The target is the photolyase/cryptochrome alpha/beta domain of Cryptochrome DASH from Synechocystis sp.

Target sequence: PTVLVWFRNDLRLHDHEPLHRALKSGLAITAVYCYDPRQFAQTHQGFAKTGPWRSNFLQQSVQNLAESLQKVGNKLLVTTGLPEQVIPQIAKQINAKTIYYHREVTQEELDVERNLVKQLTILGIEAKGYWGSTL

Starting nanobody, numbered sequentially along the chain: EVQLLESGGGEVQPGGSLRLSCAASGFTGSYYISSWYRQAPGKQREWVSVIYDKGSTDYAESVKGRFTISRDNAKNTLYLQMSSLRAEDTAVYYCAKFRQRLFPLNVYWGQGTLVTVKP

Here is the predicted structure of the unmutated complex.
Amino acid sequence: PTVLVWFRNDLRLHDHEPLHRALKSGLAITAVYCYDPRQFAQTHQGFAKTGPWRSNFLQQSVQNLAESLQKVGNKLLVTTGLPEQVIPQIAKQINAKTIYYHREVTQEELDVERNLVKQLTILGIEAKGYWGSTL
Amino acid sequence: EVQLLESGGGEVQPGGSLRLSCAASGFTGSYYISSWYRQAPGKQREWVSVIYDKGSTDYAESVKGRFTISRDNAKNTLYLQMSSLRAEDTAVYYCAKFRQRLFPLNVYWGQGTLVTVKP
């Protein structure tokens, strides 16, 4: 059995409560980041009206996280899709026991968490959300 | 090199239907996700629907049950079938295409097609 750490807006390893809790499980960890297409139209980094879109800050942060995980012998799985659909699918595919994630505060992100937890409950996968040390 | 071109917009009465098309060219490889977005006058662009590489779909709550996203891989064309149209569906509709499992993430946009639902 494995556990999944779902990275969201907290794209670093330092003081990362969900990762620390996942390490205490003693199980193999799969780290995942999911680009949410609902956010592509609202970036403050400037969308091109035509042609390729890039968010240099977000993508650099994801790359930095992947490199940090590689230094400690892990890998970051990067995917795209609605997290409440894609994350449970990945968790089922890897036979994850538990998903660890940082709780968010906006209503839109709380709605994502609620729908994700509902899907995980159907699959028999435990969800453990944590408030970070950001305050 | 890559191009997305929307078509099929126009004027329609409330309750009416339209089908939008988005022709894709120049894309290579696999694991692409395709999506529709819209931008109403004076508002920010918002997500409408997505179809994943393996064919499953998701919709914004405001259009669920009324809009259907689909594609024809042989024609490299994405579709949005819109029914039960309402005044609030008036917007420029954009298609977008991107890979599901790669970074750096490149999102490609079309130029948009206007849908007007007249009262």
């Amino acid at each position: 059995p494995t556990v999944l750490v779902w990275f969201r807006n907290d794209l670093r390893l330092h003081d990362h409560e969900p990762l620390h809790r996942a390490l205490k499980s003693g199980l193999a960890i799969t780290a995942v980041y999911c680009y949410d297409p609902r956010q592509f139209a609202q970036t403050h980094q400037g969308f091109a009206k035509t042609g390729p879109w890039r968010s240099n800050f977000l993508q650099q942060s994801v790359q930095n996280l992947a490199e940090s995980l590689q230094k400690v012998g892990n890998k970051l799985l990067v995917t795209t899709g609605l997290p409440e659909q894609v994350i449970p699918q990945i968790a089922k595919q890897i036979n994850a026991k538990t998903i660890y994630y940082h709780r968010e505060v906006t209503q839109e992100e709380l709605d994502v968490e609620r729908n994700l937890v509902k899907q995980l409950t159907i699959l028999g996968i435990e969800a453990k959300g944590y408030w970070g040390s950001t305050l | 090199e890559v191009q997305l071109l929307e078509s099929g917009g126009g004027e329609v009465q409330p309750g009416g239907s339209l089908r939008l098309s988005c022709a894709a060219s120049g894309f290579t490889g696999s694991y692409y996700i395709s999506s529709w977005y819209r931008q109403a006058p004076g508002k920010q662009r918002e997500w409408v629907s997505v179809i994943y590489d393996k064919g499953s779909t998701d919709y914004a709550e405001s259009v669920k049950g009324r809009f259907t996203i689909s594609r024809d891989n042989a024609k490299n064309t994405l579709y949005l079938q819109m029914s039960s149209l309402r005044a609030e569906d008036t917007a420029v509709y954009y298609c977008a295409k991107f890979r599901q499992r790669l970074f750096p993430l490149n999102v490609y946009w079309g130029q948009g097609t206007l849908v007007t639902v007249k009262p």

All structures and binding effects here are computed estimates that await experimental confirmation.

Does predicted binding survive the nanobody replacements F103→Y, P104→I and V107→I intact? Yes, and it improves greatly. In CDR3, Y103 keeps phenylalanine's contacts with target Q63 and V78, adds the helical V62 and A66, and hydrogen-bonds through its backbone to target Y35. I104 rests against target Q59, which proline only grazed, while I107 keeps valine's partners. Fuller coverage of the helix probably helps, though no replacement is tested alone. This variant becomes the incumbent.

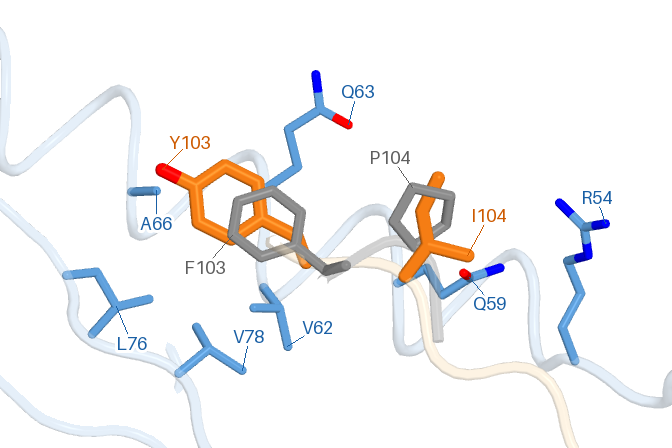
F103→Y and P104→I are shown near target Q59, V62, Q63, A66 and V78, with old side chains gray, new ones orange and target residues blue. Throughout, dashed lines are the polar contacts of just the one model drawn; the text goes by what most predictions agree on, which may be fewer bonds.

Is the interaction likely to be reinforced by D58→N, Q100→L and I104→P? No, it is predicted to be badly undermined. N58 hydrogen-bonds to target Q85, but L100 gives up glutamine's bonds to the target strand at V78 and T80. Proline again barely reaches target Q59, and binder Y103 loses its backbone bond. The rigid ring may unsettle CDR3, though the three effects are entangled.

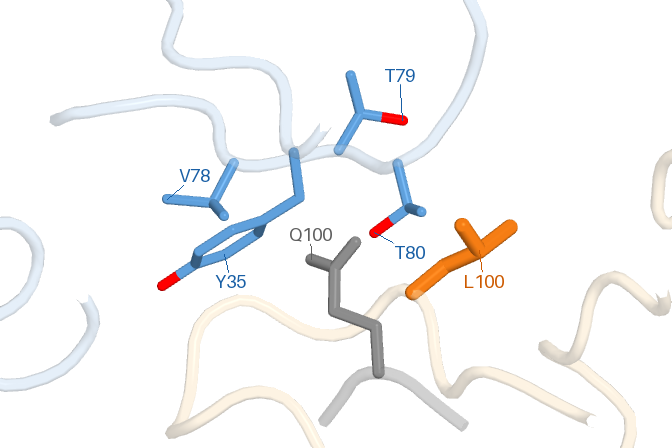
Q100→L is shown beside target Y35, V78, T79 and T80.

Is the computed effect of G29→F with Q100→L on affinity enhancing, neutral or detrimental? Neutral, so the incumbent stays. Binder position 29 has no lasting contact either way. L100 lies against target Y35, V78, T79 and T80, suggesting that nonpolar packing can compensate for glutamine's hydrogen bonds.

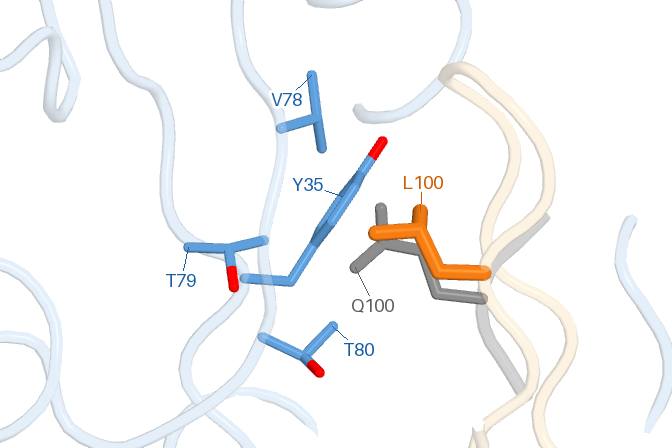
Q100→L appears with target Y35 and V78 through T80.

In the model, do F98→M and I104→N tighten or loosen the complex? They loosen it. M98 keeps phenylalanine's contact with target P37 but loses F40, and polar N104 only brushes target Y35 and Q59. Either loss of packing could be responsible.

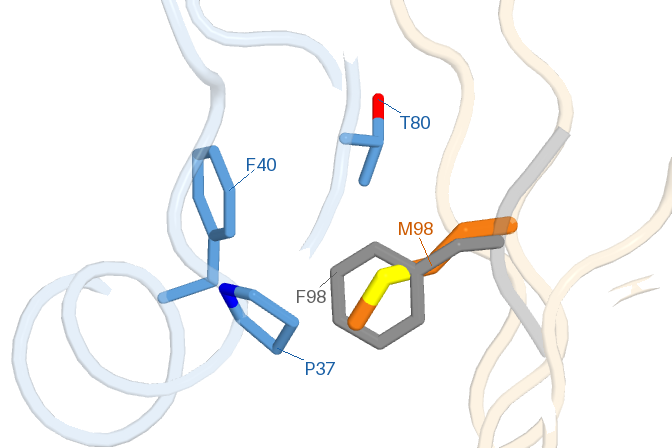
F98→M is shown near target P37, F40 and T80.

Might the variant with D58→A and I107→V be expected to bind more poorly? No; it should bind slightly better, and it becomes the incumbent. Alanine largely withdraws from target L82 and Q85, while binder Y52 and the T57 backbone gain hydrogen bonds to that glutamine. A smaller residue may let its CDR2 neighbours settle. V107 loses target F40 but keeps its backbone bond to W53.

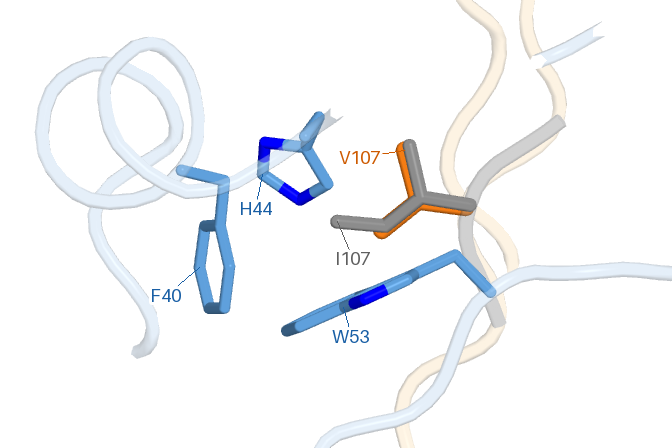
I107→V is shown with target F40, H44 and W53.

Does modelled binding survive Y32→D and Q100→V intact? Yes, about unchanged, and neither is kept. D32 meets target T80, whereas tyrosine had no stable partner. V100 cannot make glutamine's side-chain hydrogen bonds but covers target V78 through T80, which may be enough.

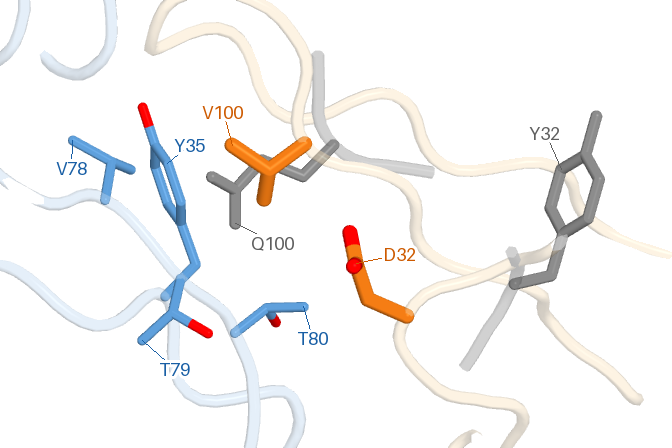
Q100→V and Y32→D appear beside target Y35, V78, T79 and T80.

Are Q100→L and V107→I likely to reinforce the interaction? No, the prediction leaves it as is. Leucine again trades hydrogen bonds for packing along the target strand. I107 regains target F40 without evident benefit, so the incumbent stands.

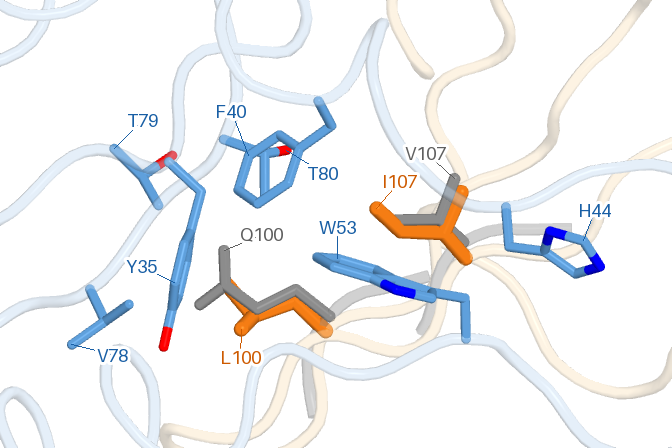
Q100→L and V107→I are shown with target Y35, F40, W53 and V78 through T80.

How should we classify I33→N with L105→V for predicted affinity? Detrimental. N33 loses isoleucine's contact with target T80, and binder Y52 and T57 lose their bonds to target Q85. V105 retains leucine's contacts with target Y35, F40 and Q59 and adds W53, so suspicion leans toward position 33, without proof.

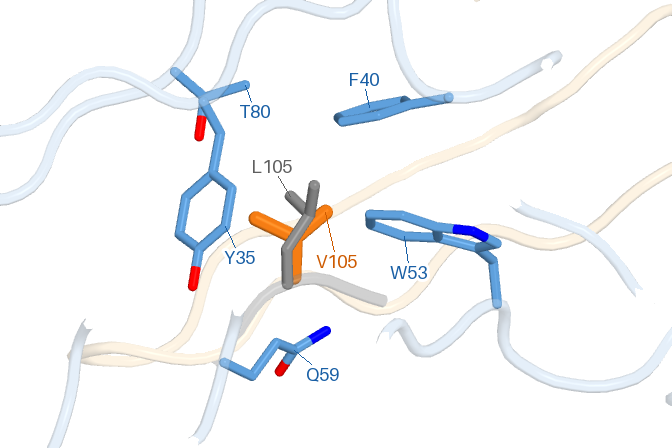
L105→V is shown among target Y35, F40, W53 and Q59.

Do F98→Y, L105→Y and Y108→L tighten or loosen the modelled complex? They loosen it greatly. Y98 keeps target P37 but loses F40 and T80, and L108 abandons the contacts tyrosine made with target G51 and P52. Y105 retains leucine's partners and adds target T80, yet binder I104 leaves target Q59. Two new hydroxyl-bearing rings may fit poorly around the nonpolar target F40, although the loss at 108 could matter as much.

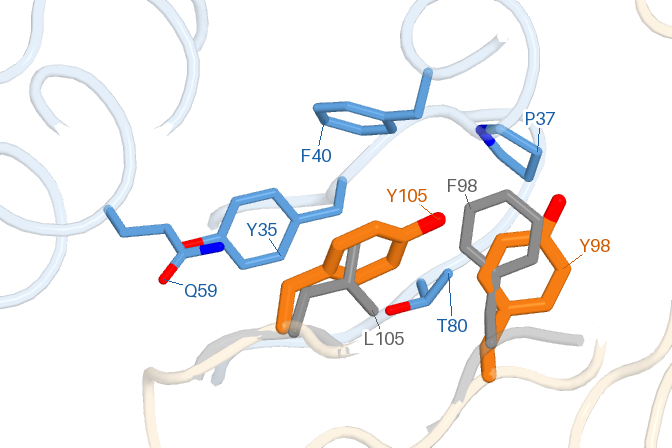
L105→Y and F98→Y appear with target Y35, P37, F40, Q59 and T80.

Might we expect poorer binding from Y52→N, R99→S and Q100→L? Yes, poorer binding is expected. Binder Y52 touches target G81, Q85 and V86 and hydrogen-bonds to Q85 and the L82 backbone; the shorter asparagine holds none of these. Position 99 has no persistent contact, and L100 has been tolerated before, making the lost tyrosine the likeliest cause.

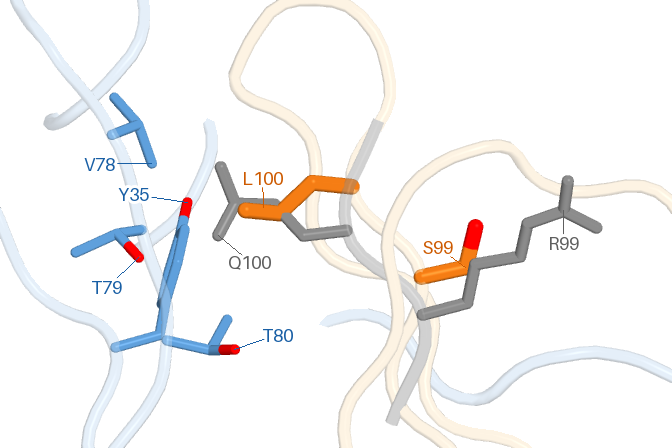
Q100→L and R99→S are shown with target Y35, V78, T79 and T80.

Does computed binding come through A58→N and Q100→L intact? Yes, with no real gain, so neither carries forward. N58 reaches target L82 and hydrogen-bonds to Q85, while binder T57 loses its own bond there, perhaps an even exchange. L100 once more substitutes packing for hydrogen bonds.

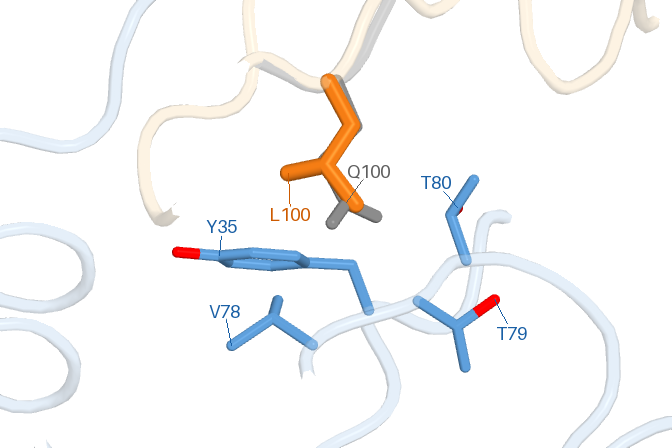
Q100→L is drawn against target Y35, V78, T79 and T80.

Is the interaction likely to be reinforced by Y32→D and A58→G? Yes, a slight gain is predicted, making this the incumbent. D32 only skims target T80, and glycine, like alanine, scarcely meets target L82 and Q85, so direct contacts explain little. Binder V50 now touches target L82 and binder I33 touches target P37, hinting at a subtly closer fit.

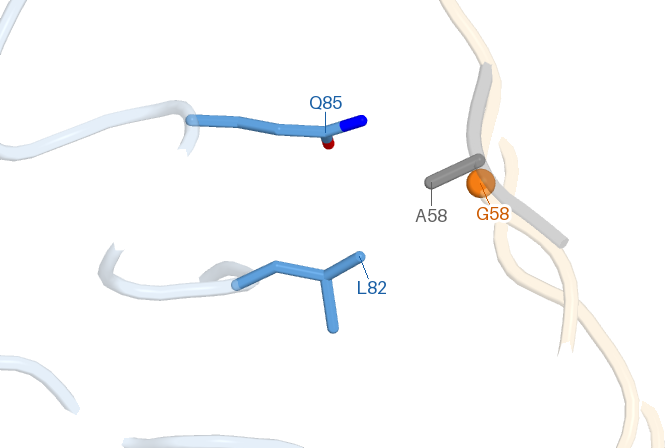
A58→G is shown beside target L82 and Q85.

Are G58→H, Y103→L and L105→H enhancing, neutral or detrimental for predicted affinity? Strongly detrimental. L103 loses target V62 and Q63 along with the backbone bond to Y35. The more polar H105 stays against target Y35 and F40 but loses the backbone bond to Q59. H58 gains a bond to target Q85, which apparently cannot offset CDR3's reduced hold on the helix.

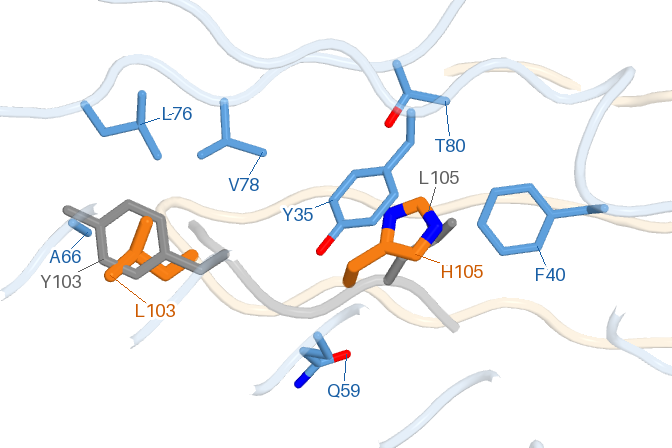
Y103→L and L105→H appear with target Y35, F40, Q59, A66 and V78.

In the model, do V50→Q and L102→F tighten or loosen the complex? Neither, and the incumbent remains. Q50 touches target L82 as valine did, and F102, like leucine, hardly reaches target V78. The added bulk seems to find nothing new to hold.

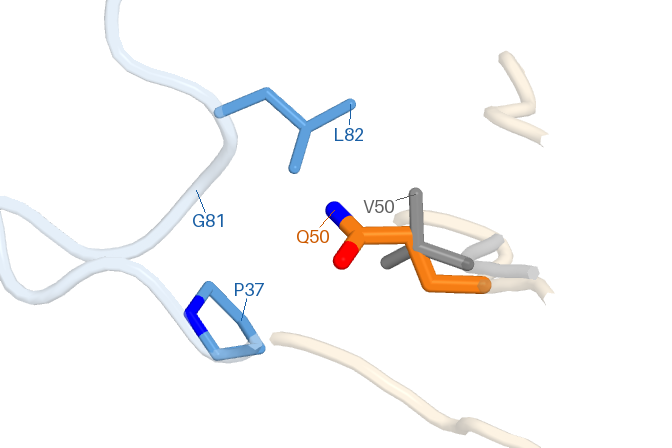
V50→Q is shown near target P37, G81 and L82.

Might the variant with Y52→L and N106→Y bind more poorly? Yes, poorer binding is predicted. L52 keeps target G81 but loses V86 and the hydrogen bonds to L82 and Q85. Y106 lies against target P52 and R54 without asparagine's bond to R54. Lost polar contacts at either site could explain the decline.

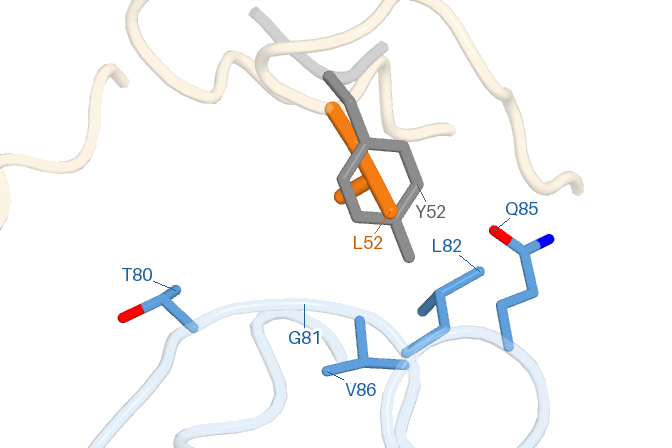
Y52→L is shown with target G81, L82, Q85 and V86.

The best design overall carries Y32→D, D58→G, F103→Y and P104→I, with position 107 back at valine, and is predicted to bind far better than the start.

Final sequence: EVQLLESGGGEVQPGGSLRLSCAASGFTGSYDISSWYRQAPGKQREWVSVIYDKGSTGYAESVKGRFTISRDNAKNTLYLQMSSLRAEDTAVYYCAKFRQRLYILNVYWGQGTLVTVKP

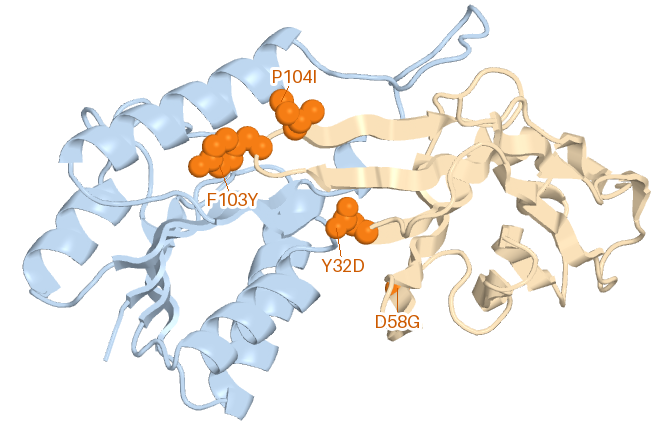
The whole final complex shows the target in pale blue and the binder in pale orange, with side chains that differ from the start as orange spheres.

What, then, does this target want from a binder? The predictions favor a CDR3 with tyrosine at 103 and isoleucine at 104 against the target helix from Q59 to A66, plus phenylalanine at 98 and an aliphatic residue such as leucine at 105 around target F40. They also favor tyrosine at binder 52, which both packs and hydrogen-bonds near target L82 and Q85, and keeping binder I33, N106 and Y108.

Binder position 100 accepts glutamine, leucine or valine, 107 accepts valine or isoleucine, and a small residue at 58 may offer a slight edge. Because the replacements come in groups, these preferences are inferences, but the predictions argue against proline or asparagine at 104, tyrosine or histidine at 105, and giving up the aromatic rings at 52, 98 and 103.